Designing a nanobody against acetolactate synthase

A protein surface that mixes greasy side chains, charged groups and exposed backbone poses a chemical problem: a binder must cover the nonpolar parts while compensating the polar groups that it strips of water. Here the surface belongs to acetolactate synthase from Rhodobacterales, and the binder is a nanobody.

Target sequence: MARAGEGRLRRAPARLGASLAVALASGAAAAGAQEMPAVPPALPSGQQVVPLDMALERQGDGQVWLVLRYLAPRIARETGDLGFDDVIADLDALCAGPGLVAAAQAEATGPAPDQIVVTLMDRPVPRGATDPGATLFIEAYIPGPEGCTWP

Starting nanobody: QVQLVESGGGSAQPGGSLRLSCAVSGSRRGILLMGWFRQAPGKQRELVARIITIGGTINYADSVKGRFTISRDNGWNTVYLQSNSLKPEDSAVYYCNVGRNFSLDNEEGNYWGQGTQVTVSS

Residues are numbered sequentially along each chain, not by an antibody scheme. Every structure and outcome here is a computed view of the interface, and none is a laboratory measurement. Each step makes one or more swaps in the template, meaning the best nanobody so far.

1. Should G30F be adopted, the target is predicted to be held more weakly. This CDR1 swap puts a large ring where there is no side chain. Neither version has a reliable placement on the target, so contacts cannot explain the loss. The starting design remains the template.

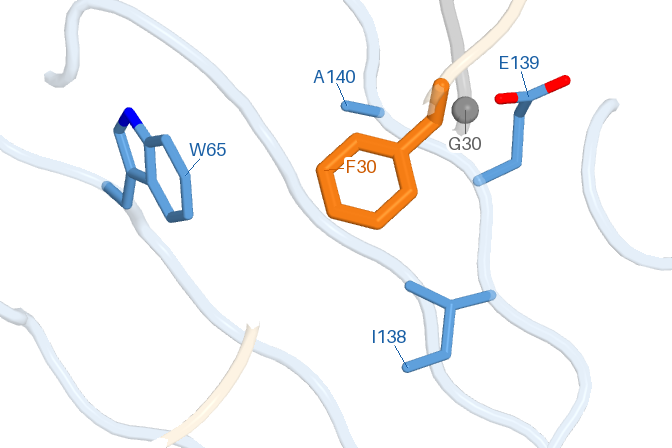
G30F near target W65, I138 and E139, with the old binder laid onto the new pose, the old side chain gray, the new one orange and target residues blue. Dashes in these pictures mark polar contacts in a single prediction; only those that persist from model to model count as bonds in the text.

2. Introduce G30P and what you get is a decline in predicted binding. The placement is again uncertain. Since both a bulky and a rigid replacement do worse, position 30 may need glycine's small size or backbone freedom. G30 stays.

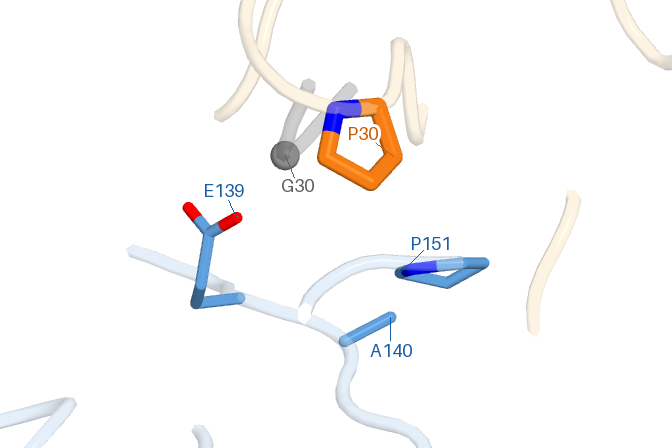
G30P near target E139, A140 and P151, with the old binder laid onto the new pose.

3. Set against the template, F102Y is computed to be about equivalent. Adding a hydroxyl to this CDR3 ring leaves the binding mode unresolved, and the swap is not kept.

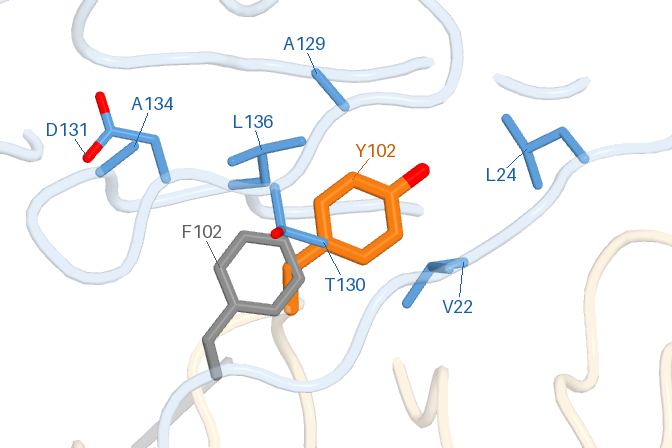
F102Y with target A129, T130, D131 and L136.

4. For G109Y, the predicted outcome is a gain of affinity. The nanobody now takes a defined position, with the new CDR3 tyrosine against target F84 and F137. Clustering these rings plausibly buries nonpolar surface that glycine cannot cover. This design becomes the template.

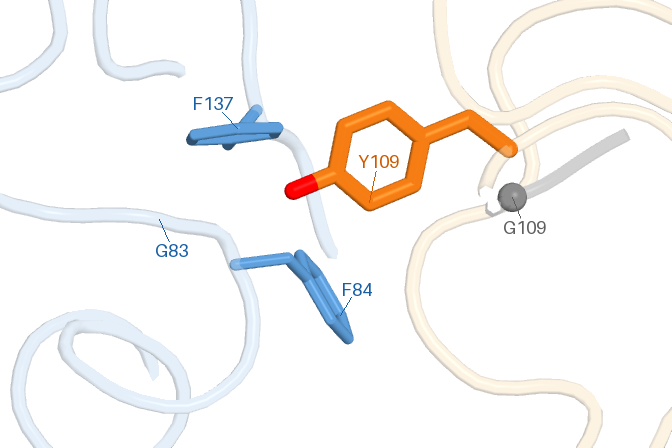
G109Y with target G83, F84 and F137.

5. With I31V+L32N+G56M+F102R introduced, the modelled affinity falls. In CDR1, V31 loses a faint contact with target I138, while N32 sets a polar amide against that greasy residue. M56 in CDR2 only grazes target Q59, as glycine does. R102 keeps target L136 and hydrogen-bonds to the A129 backbone, but gives up the ring's contacts with T130 and D131. Hydrogen bonds to target E57 and R77 also disappear. Poorer nonpolar matching is plausible, though no swap is isolated. The template stands.

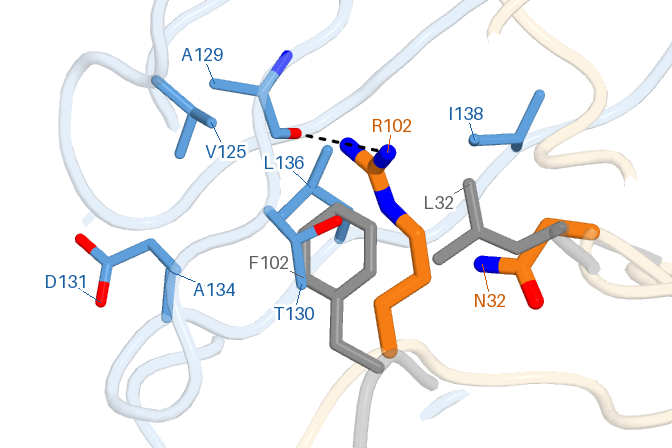
F102R and L32N with target A129, T130, D131, L136 and I138.

6. Should R100N+Y109L be adopted, the target is expected to be held far more weakly. In the template, both CDR3 residues lie against target F84, and Y109 also meets F137. With shorter side chains the defined placement vanishes, perhaps because this aromatic patch is poorly covered. Both swaps are dropped.

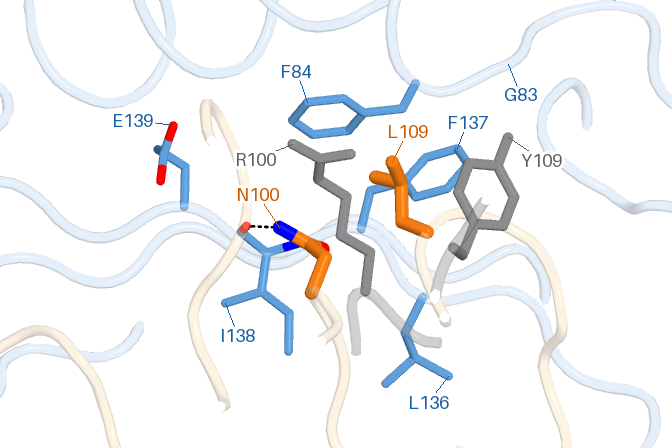
R100N+Y109L with target G83, F84 and F137.

7. Introduce R28E and you get essentially no shift in predicted binding. Neither side chain makes a lasting target contact from this CDR1 position, which probably explains why reversing the charge matters so little. The template keeps R28.

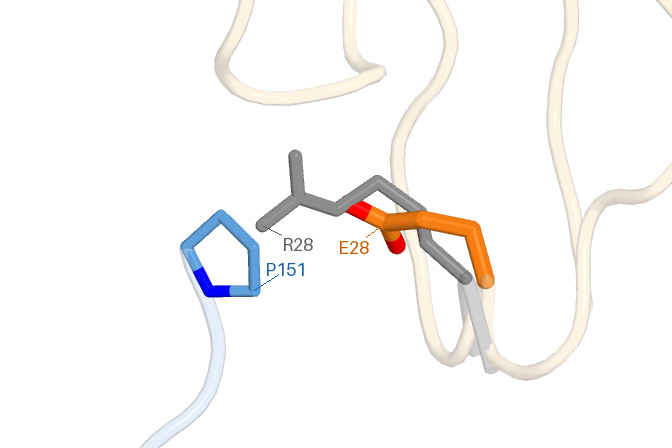
R28E with target P151.

8. Set against the template, I54M+N106D is computed to bind better. In CDR2, I54 touches target T119 and I138. As the nanobody shifts, the longer M54 reaches target V117, I138, E139 and A140, and its backbone hydrogen-bonds to R127. In CDR3, D106 brushes target R77, where asparagine has no stable partner. Binder R28 gains target W150, while contacts with target E57 and W65 are lost. Broader coverage of the strands may outweigh those losses. Both swaps enter the template.

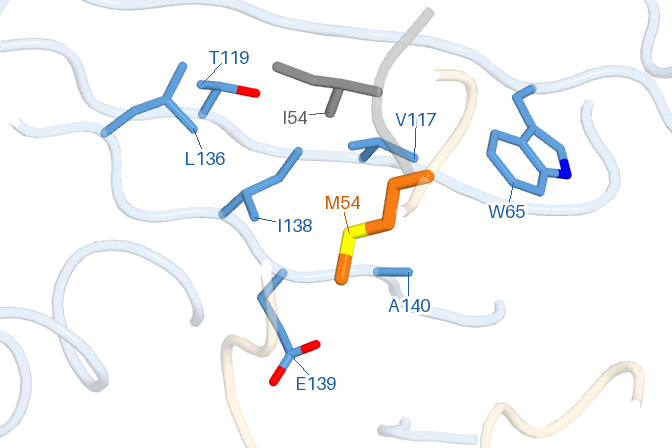
I54M with target V117, T119, I138, E139 and A140.

9. For R29K+M54V+G55D+R100N, the predicted outcome is a large loss of affinity. The template's R29, in CDR1, forms salt bridges with target D92 and E139, hydrogen-bonds to Y141, and lies against F84, I88 and W150. Lysine keeps the charge but lacks arginine's flat, branched head. The other swaps shorten M54 on the strands, shorten R100 beside target F84, and add charge where G55 skims target Q59, W65 and R127. No reliable placement survives, and the blame cannot be divided. None is kept.

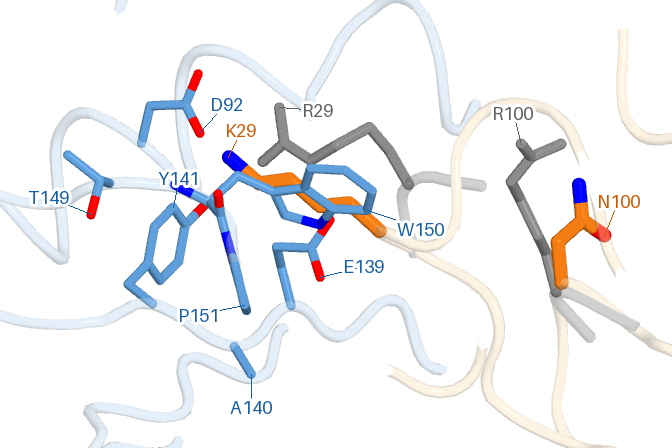
R29K and R100N with target D92, E139, Y141 and W150, the variant laid onto the earlier design's pose.

10. With R28T+M54L+N101T+S103N introduced, the modelled affinity rises. L54 preserves methionine's contacts, while T28 retains only a slight touch on target W150. In CDR3, T101 gives up asparagine's hydrogen bond to target R77 and grazes F137, and N103 newly brushes P132. The nanobody shifts, so that its D106 and E108 form salt bridges with target R77 and its Y109 rests against that arginine. This pairing may more than repay the contacts that binder I52 and F102 lose with target T130, D131 and L136. All four swaps carry forward.

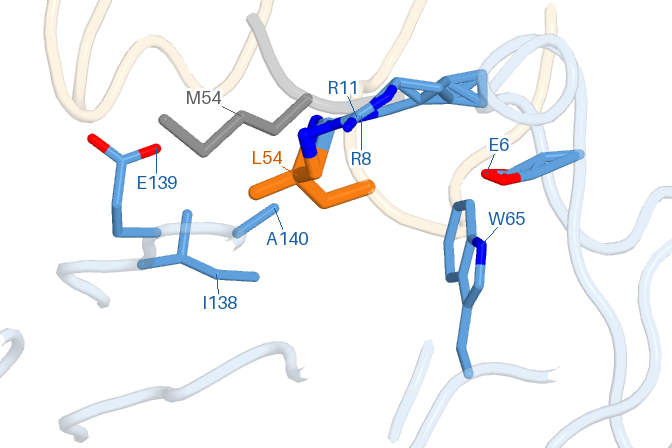
M54L with target W65, I138, E139 and A140.

11. Should L32T+F102Y+N103G+E108D be adopted, the target is predicted to be held more weakly. T32 still meets target I138, G103 skims R77 and P132, and Y102 adds contacts, including hydrogen bonds to target R77 and the A129 backbone. However, the shorter D108 loses the salt bridge to target R77, and in the shifted complex binder Y109 leaves target F84. These losses seem to outweigh the new bonds. The template is unchanged.

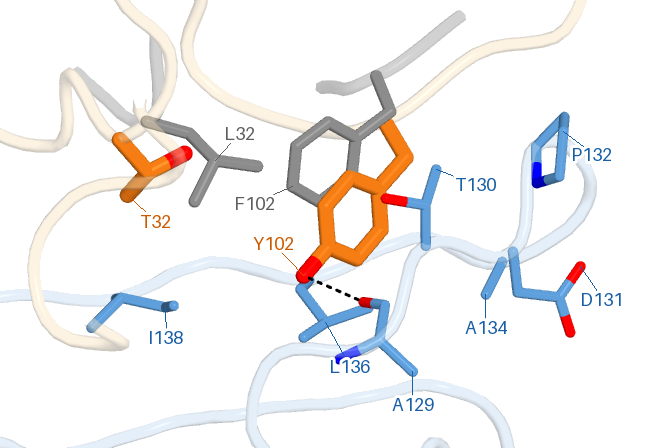
F102Y and L32T with target A129, T130, D131, L136 and I138.

12. Introduce T53D and what you get is an improvement in predicted binding. T53, in CDR2, has no persistent partner. Aspartate forms a salt bridge with target R127 and a hydrogen bond to the G128 backbone, while its own backbone also bonds to R127. As the nanobody resettles, its I52 and T57 engage target G128 and its L32 reaches target L136, although L54 releases target V117 and R127. A short acid appears well suited to a loop offering both positive charge and exposed backbone. D53 joins the template.

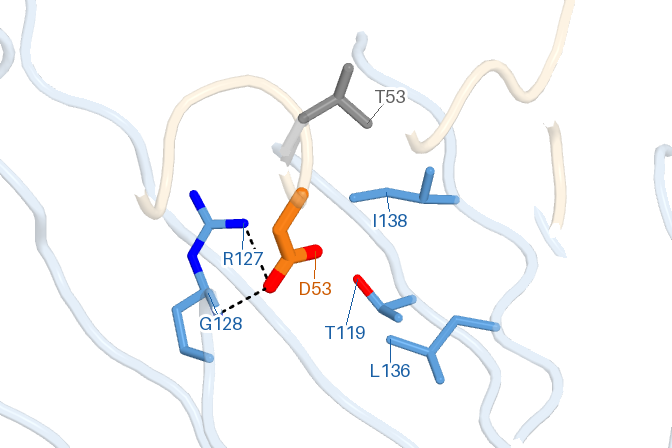
T53D with target R127 and G128, the old binder laid onto the new pose.

13. Set against the template, R29M+I52L+L54K+T57V is computed to bind far worse. M29 cannot form arginine's salt bridges with target D92 and E139, and K54 brings charge where leucine meets W65, I138 and A140. At target G128, L52 changes the side chain's shape and V57 removes a hydroxyl. Any of these could explain why the placement becomes uncertain, and all are discarded.

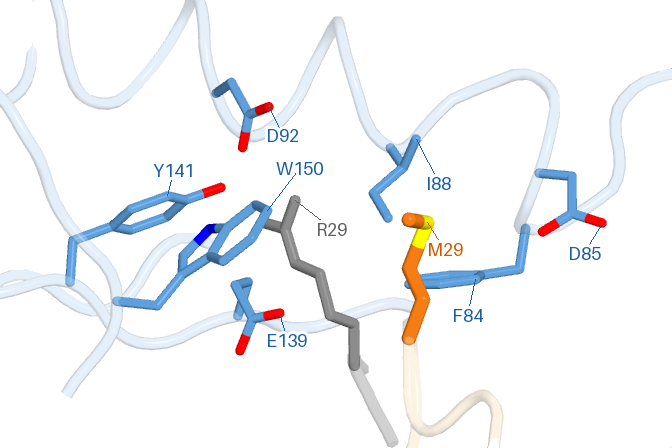
R29M with target F84, D92, E139, Y141 and W150, the variant laid onto the earlier design's pose.

14. For L54F+F102I, the predicted outcome is a large loss of affinity. F54 keeps leucine's partners and adds target V117, while I102 trades target A129 for V125, so local contacts hardly explain the size of the drop. Elsewhere, binder D53 loses part of its hold on target R127, and binder L32 leaves target L136. The new shapes may displace their neighbours. L54 and F102 stay.

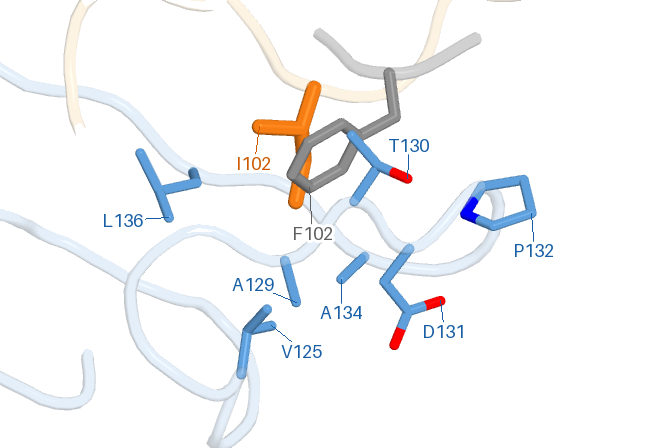
F102I with target V125, A129, T130, D131 and L136.

15. With R29H introduced, the modelled affinity falls. Histidine still touches target F84 and W150 and hydrogen-bonds to E139, but the salt bridges go, along with the contacts to I88 and Y141. Binder L54 also leaves target W65. This lone swap suggests that arginine's reach and charge matter here, and R29 is retained.

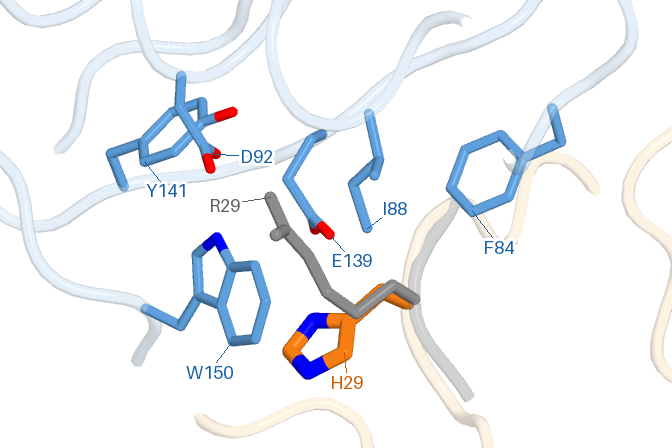
R29H with target F84, I88, D92, E139, Y141 and W150.

16. Should T57D+D106G be adopted, the target is expected to be held about as tightly. D57 stays against target G128 without threonine's hydrogen bond, and G106 forfeits a salt bridge to target R77. New contacts from binder N74 to target D61 and Q63, and from the L54 backbone to target R127, may offset these and other losses. The template is kept.

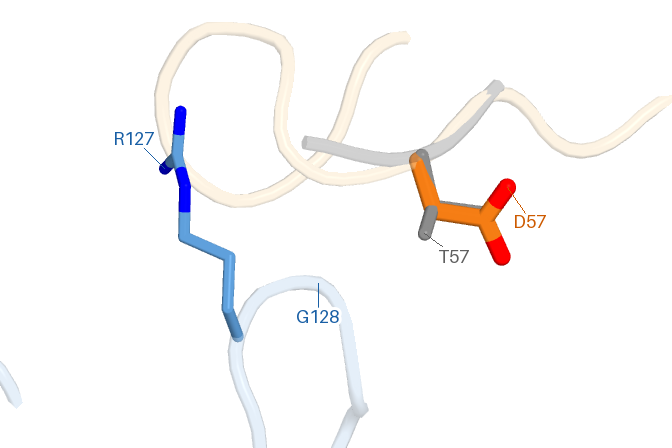
T57D with target R127 and G128.

The best design is the template from step 12, carrying R28T+T53D+I54L+N101T+S103N+N106D+G109Y. It has a confidently modelled interface and is predicted to bind far better than the start.

Final nanobody: QVQLVESGGGSAQPGGSLRLSCAVSGSTRGILLMGWFRQAPGKQRELVARIIDLGGTINYADSVKGRFTISRDNGWNTVYLQSNSLKPEDSAVYYCNVGRTFNLDDEEYNYWGQGTQVTVSS

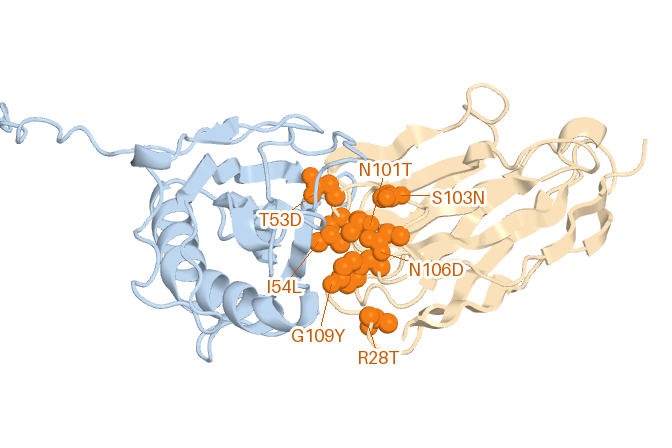
The whole final complex, with the target pale blue, the binder pale orange and side chains that differ from the start as orange spheres.

The predictions favor a binder that engages this target with all three CDRs. The clearest evidence, from single swaps, supports tyrosine at 109 against target F84 and F137, aspartate at 53 against target R127 and G128, and arginine at 29 between target D92 and E139. Glycine is preferred at 30, where the final backbone hydrogen-bonds to target E139.

Combined swaps suggest, less firmly, leucine at 32 and leucine or methionine at 54 around target I138, phenylalanine at 102 beside target L136, arginine at 100 near target F84, and glutamate at 108 to reach target R77. Binder positions 28, 57 and 106 appear more forgiving. The predictions discourage bulk or rigidity at 30, replacing R29, putting polar or charged groups against the nonpolar strand residues, and adding contacts at the expense of the hold on target F84 or R127.